Changing a minibinder against archaeal CutA

The target was the archaeal divalent-cation tolerance protein CutA.

Target sequence: MNMTIIITTIDDFKKACQLAKKILNNRLAACISIITCIKSIYWWKNKLEEAEEHLLMIKTSEKQREALMKFIEKNHPYEVPEIVEVKIGDVFERYLQWVIEETSK

Starting binder: GFEGLSDAELEAALARLRPRLARLDAAYAKVAEKKKASSDPEEKKRLQDREDEMLDEIVDVEYDIMMITRVLQRRAAAQ

A model of the two together, with the target as the first chain:
């Protein structure tokens, strides 16, 4: 069993922290890094939009991937949230074991 | 926001928020202990939902404390 990374973005820092703590408390991830103050530039309804957001980098096991993505969709403040898996290759073995253990409790 | 409040008003807010956070943390710990001790799936789900609700409130209070502290720090550095 391997680990994977799910990313999502939220403009409100408080809501990013709330979502992160609930994900961890539900054991849907082992660790979440929040990269603050990113600039998102994107097309929306044929208009170029800009927003300041925060990126949640969510480290979880492949076992929990589907449940985690569903939890994010249900609990995300946006109507159409960014919820994307970033598949990874090799992982330091003791870190991988820790991720699997924390998402199995 | 907090920028419009005097130092005295900000300190008074901290004096109210810090004990409130301590009470929330203690209450959260009790719910977590009950959930860990429970063998009833329905009770565990209800306690999980309660934990999630409490985490939202805890973060709300933590955020306010952080913002007030930042305002006071900026004002102290400007003296």

All structures and binding changes here were predicted by computation, and none was measured.

The first candidate, K35E with Y63R, yielded a much looser predicted binder. Binder Y63, on helix 2, had packed against target F13 and K14, while K35, on helix 1, only grazed target N25. No reliable pose emerged. Arginine beside the target's lysine might be repelled, but the two changes were not separated.

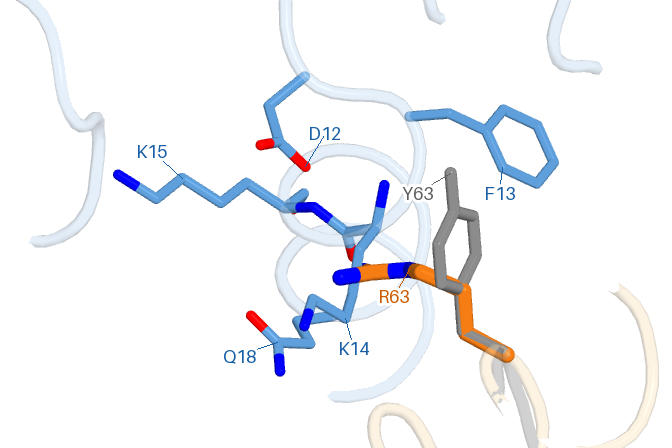
Y63R laid onto the earlier pose near target F13, K14 and Q18, with the old side chain gray, the new one orange and target residues blue. Dashes in these pictures mark polar contacts in a single prediction; a bond that most other predictions lack is treated as absent in the text.

Under E51A and L55E, the modelled interface became far weaker, and its geometry uncertain. On helix 2, E51 had hydrogen-bonded to target N25, and L55 had rested against target K21, K22 and N25. Alanine cannot make that bond, and glutamate probably covers the lysines' greasy stems less well than leucine.

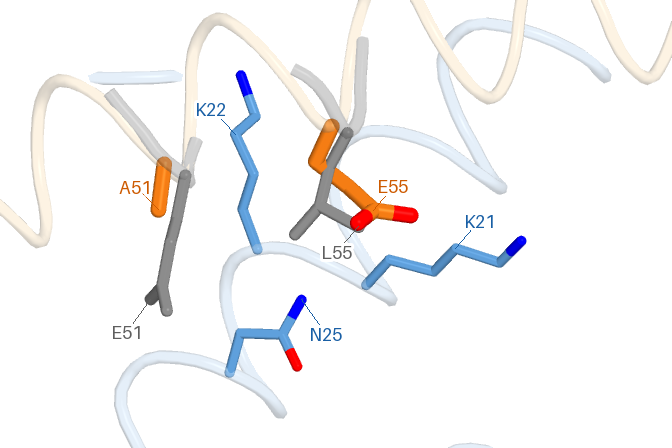
L55E and E51A with target K21, K22 and N25.

The binder bearing Y63F was predicted to engage the target less tightly than the running best. Phenylalanine kept the ring that had met target F13 and K14, dropping only the hydroxyl, yet it could not be placed with confidence. The contacts did not explain the loss.

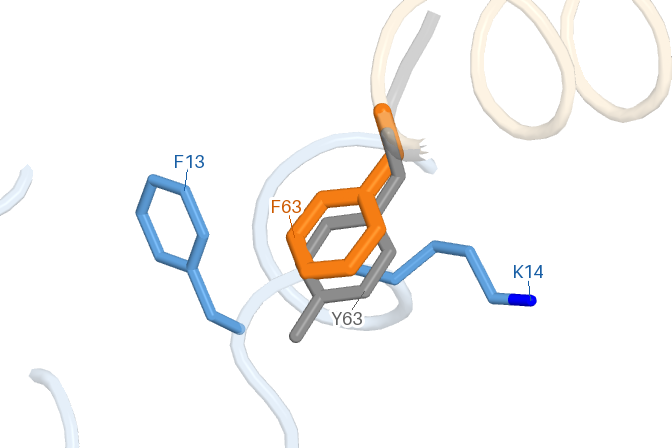
Y63F with target F13 and K14.

What V59R with M66L produced was much weaker predicted binding, without a dependable pose. On helix 2, V59 had nestled against target Q18 and K21, whereas M66 only brushed target F13. A long, positive arginine may have fitted poorly where a compact valine sat beside a lysine.

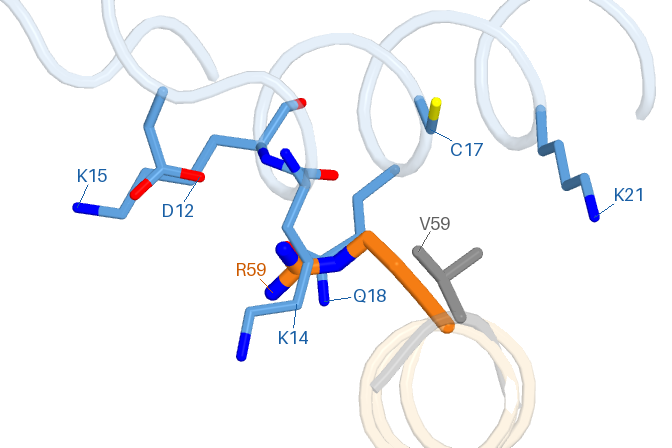
V59R laid onto the earlier pose near target K14, C17, Q18 and K21.

Introduced into the running best, K35N and Q48S produced a loss in predicted binding. Neither new residue kept a steady contact, so the light touch of K35 on target N25 and the packing of Q48, on helix 2, against target N26 were gone. Binder L55 also lost target K21. Serine was perhaps too short to reach.

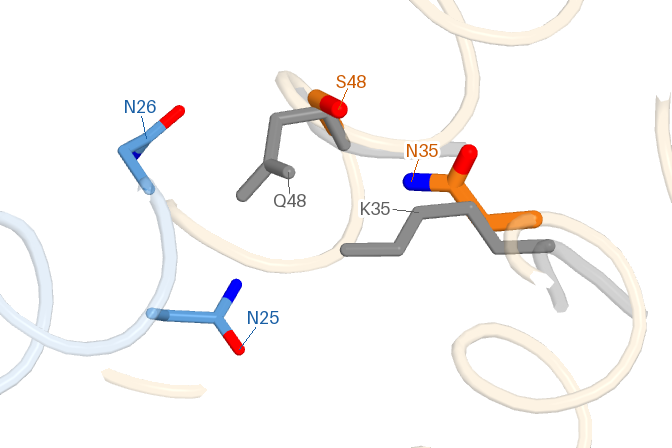
Q48S and K35N with target N25 and N26.

E51A with E62R yielded a far looser binder in the model, with no trustworthy pose. Besides removing the side chain bonded to target N25, it reversed the charge of E62, which had formed a salt bridge from helix 2 to target K21. Repulsion was a plausible contributor.

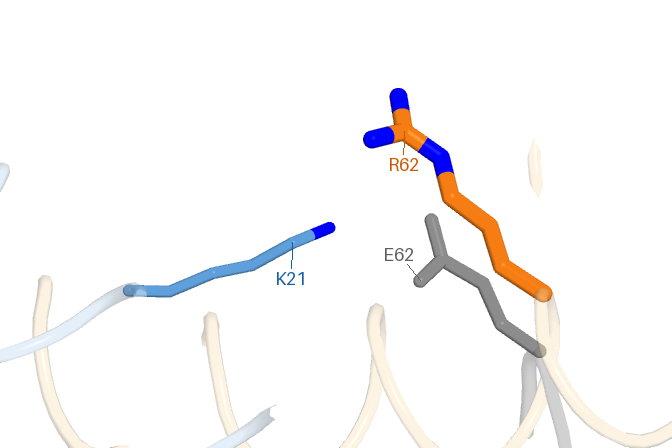
E62R with target K21.

Under D52Q and V59Q, the predicted interface became much weaker and could not be modelled reliably. D52, on helix 2, had lain against target K22 and hydrogen-bonded to target N26. Glutamine lengthened that side chain, and at 59 it replaced a small hydrophobic residue with a longer polar one. Either could have spoiled the fit.

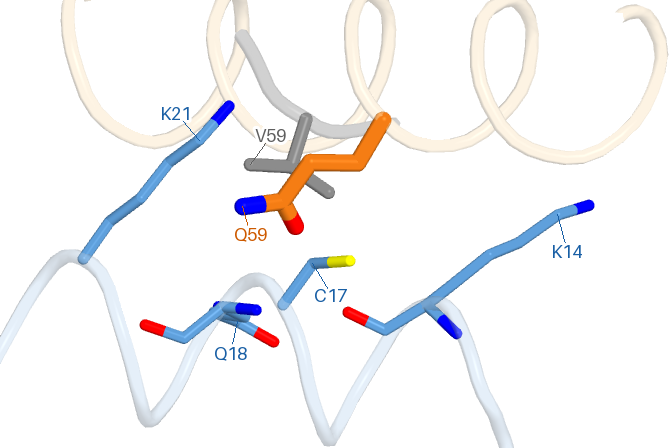
V59Q with target K14, C17, Q18 and K21.

The binder bearing K35S and D56H was expected to hold the target less tightly, and its placement was uncertain. K35 had been marginal, but D56, on helix 2, had packed against target Q18 and K22, with a backbone hydrogen bond to the former and a salt bridge to the latter. A bulkier, mostly neutral histidine would likely forfeit that bridge.

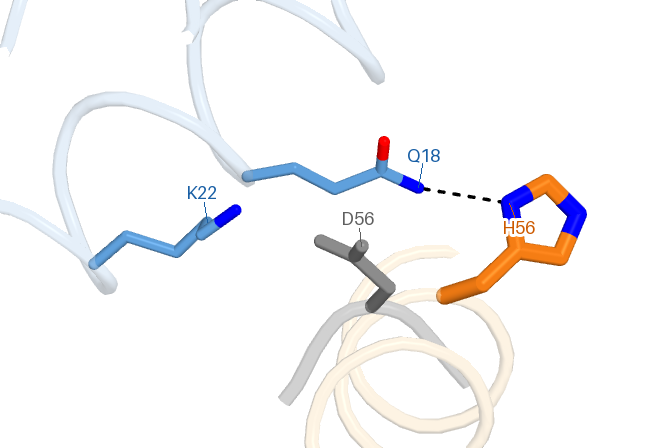
D56H with target Q18 and K22.

What K44R produced was essentially unaltered predicted binding. Neither lysine nor arginine at this helix 2 position made lasting contact with the target, and the change was not kept.

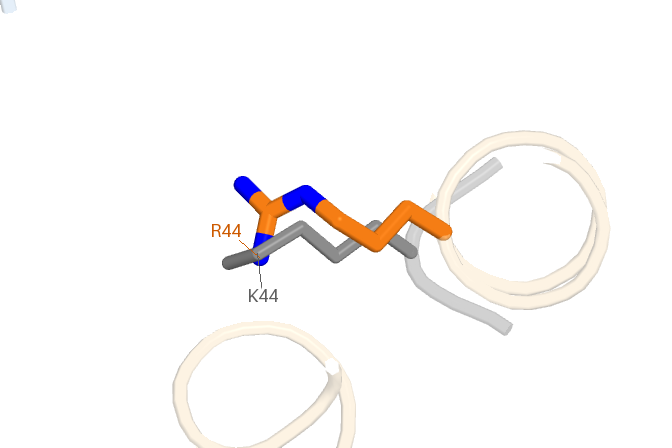
K44R, with no target residue close enough to draw.

Introduced together, E62D and Y63M produced a large computed loss in binding and left the pose unresolved. Aspartate kept the charge that had paired with target K21 but shortened its reach, while methionine removed the flat ring lying against target F13 and K14. Both were plausible causes.

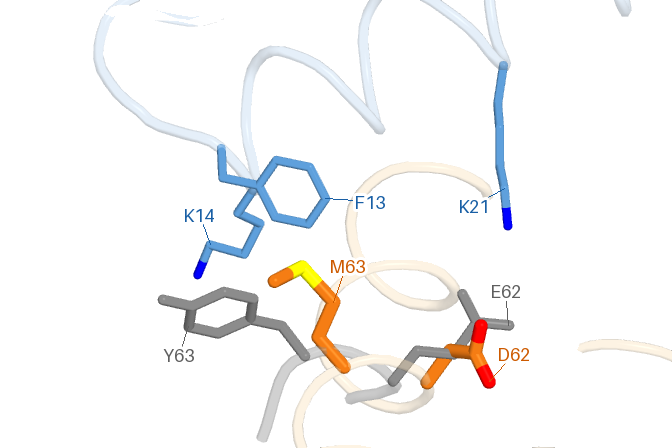
Y63M and E62D with target F13, K14 and K21.

D52E with D56E yielded a much looser predicted binder, again without a credible pose. Both residues stayed acidic but grew by a carbon, which suggested that charge alone was not enough around target Q18, K22 and N26.

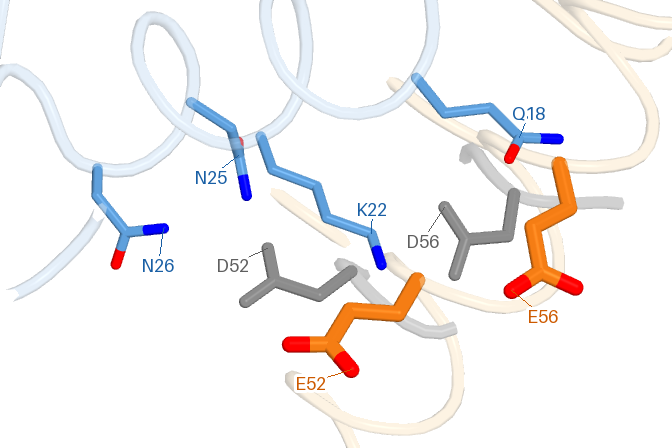
D56E and D52E with target Q18, K22, N25 and N26.

Under D52N and Y63F, the modelled interface became stronger, and this candidate became the running best. N52 still packed against target K22 but lacked the old hydrogen bond to target N26, which binder Q48 now bonded to. F63 added target C17 to its contacts with F13 and K14, while binder L55 lost target K21. Since Y63F alone had fared worse, the gain seemed to need the neutral, similarly sized asparagine, either by itself or in combination.

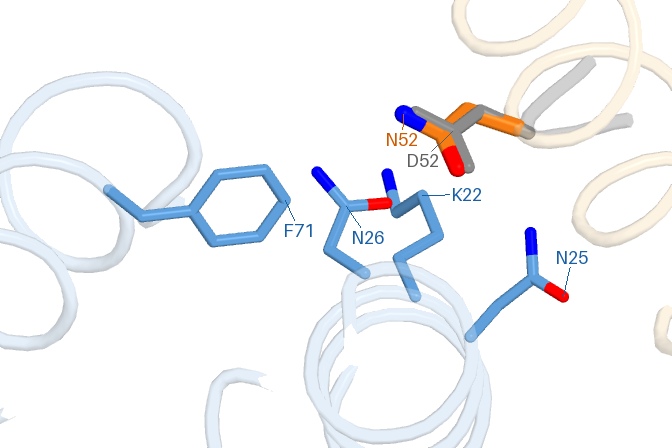
D52N with target K22, N25, N26 and F71.

The binder bearing E51S was predicted to engage the target more tightly than the running best, and the change was carried forward. Serine hydrogen-bonded to target N25 as glutamate had, and binder L55 regained target K21. A shorter side chain may have let the helix settle better while preserving the bond.

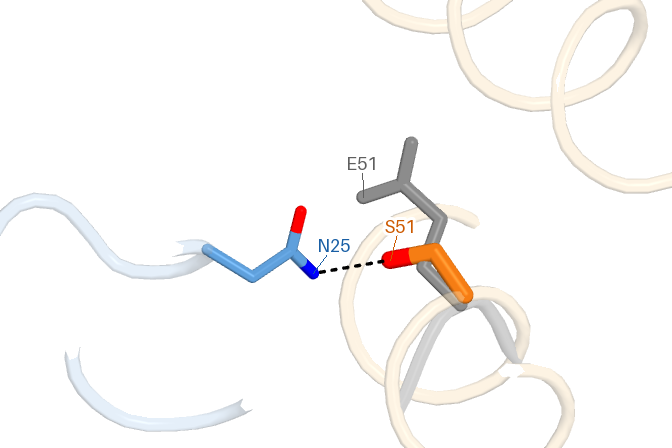
E51S with target N25.

What D56E alone produced was weaker predicted binding. Glutamate retained the packing, the backbone hydrogen bond to target Q18 and the salt bridge to target K22, so the contacts did not account for it. The longer side chain may have cost more to hold in place.

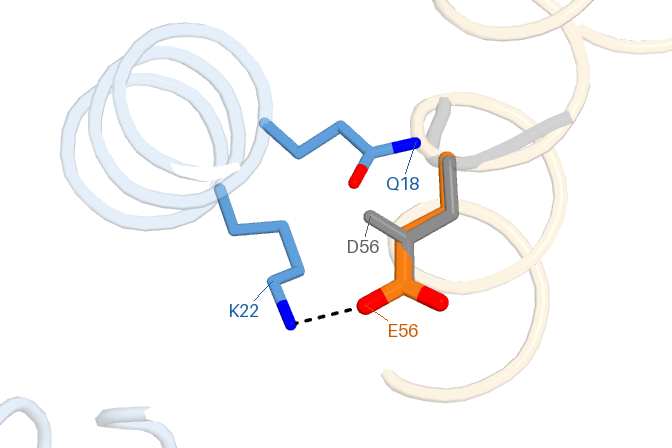
D56E with target Q18 and K22.

Introduced into the running best, D60Q and F63E produced a large loss in predicted binding. D60, on helix 2, had packed and formed a salt bridge with target K14 and hydrogen-bonded to target Q18. Q60 kept only packing and a hydrogen bond with K14. E63 still touched target K14 but lost F13 and C17, presumably because a carboxylate suits that hydrophobic patch poorly. Binder Y28 gained packing against target N25, evidently too little to compensate.

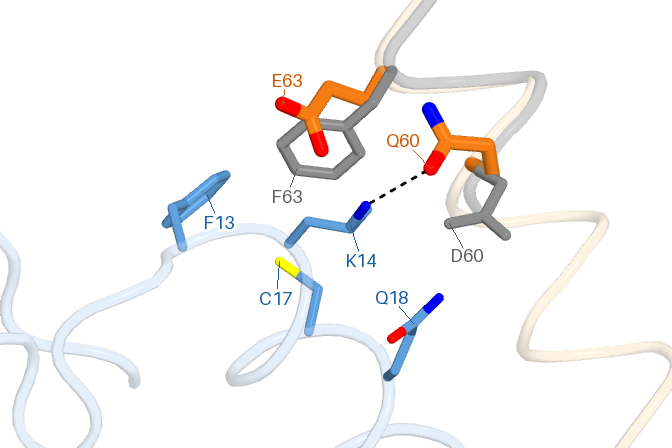
D60Q and F63E with target F13, K14, C17 and Q18.

D60N with F63Y yielded a predicted binder roughly equivalent to the running best, and was not kept. N60 retained the hydrogen bond to target Q18 but lost target K14. Y63 packed against target F13 and K14, and binder V59 took over the contact with target C17. The salt bridge at 60 thus looked dispensable here, hinting that losing the ring had mattered more in the previous candidate.

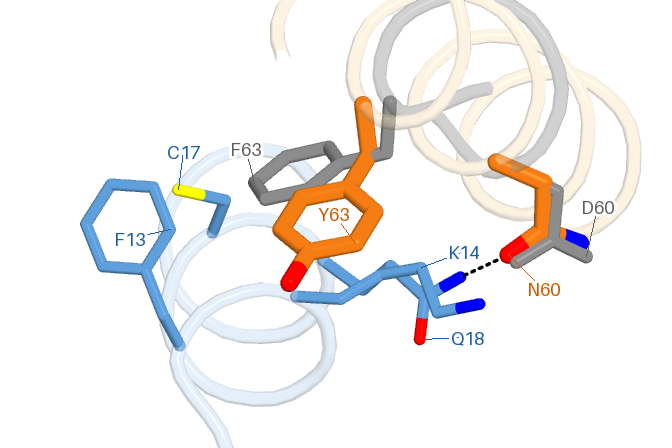
F63Y and D60N with target F13, K14, C17 and Q18.

Under Y28F and A32L, both on helix 1, the predicted interface became stronger, and both were kept. Y28 had hydrogen-bonded to target N25, and F28 packed against it instead. L32 just reached the same residue, where alanine had made no stable contact. More nonpolar cover around N25 may have helped, though neither change was tried alone.

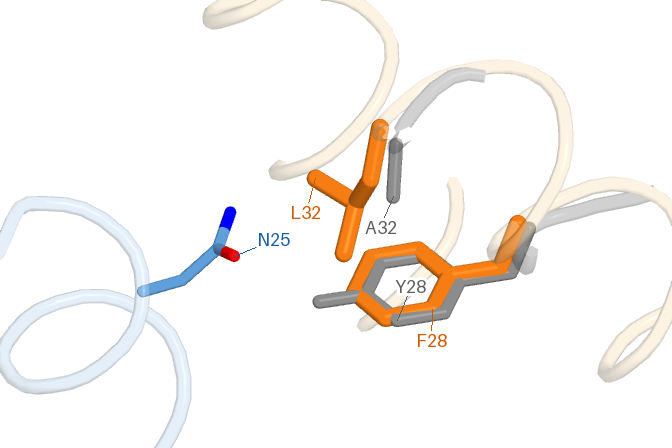
Y28F and A32L with target N25.

That candidate was the best overall, carrying Y28F, A32L, E51S, D52N and Y63F. Its predicted binding was far better than the starting binder's, and its interface was modelled with confidence.

Final binder: GFEGLSDAELEAALARLRPRLARLDAAFAKVLEKKKASSDPEEKKRLQDRSNEMLDEIVDVEFDIMMITRVLQRRAAAQ

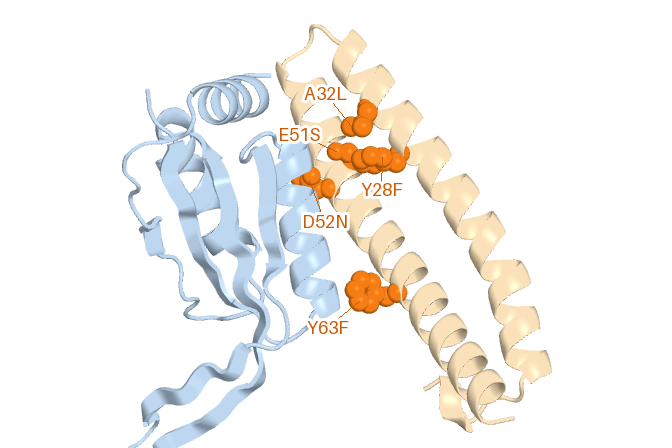
The whole final complex, with the target pale blue, the binder pale orange and the side chains that differ from the start as orange spheres.

Overall, the predictions favored a binder that laid helix 2 along the target's helical stretch from F13 to N26. At one end, they favored an aromatic ring at binder position 63 against target F13 and K14, with phenylalanine also reaching C17. In the middle, hydrophobic L55 and V59 packed against target Q18, K21 and K22, flanked by acids that paired with the target's lysines: D56 with K22, E62 with K21 and D60 with K14. Aspartate was preferred to glutamate at 56, while 60 tolerated asparagine alongside Y63.

At the other end, the predictions favored neutral hydrogen-bonding side chains. In the final model, binder Q48 and N52 each bonded to target N25 and N26, and S51 to N25, with nonpolar F28 and L32 beside them on helix 1.

The predictions disfavored longer side chains at 52 and 56, charged or polar replacements at 55 and 59, shortening Q48, alanine at 51, shortening or reversing the acid at 62, and losing the ring at 63. Most of that evidence came from paired changes, often with uncertain poses, so the blame on any one position remained tentative.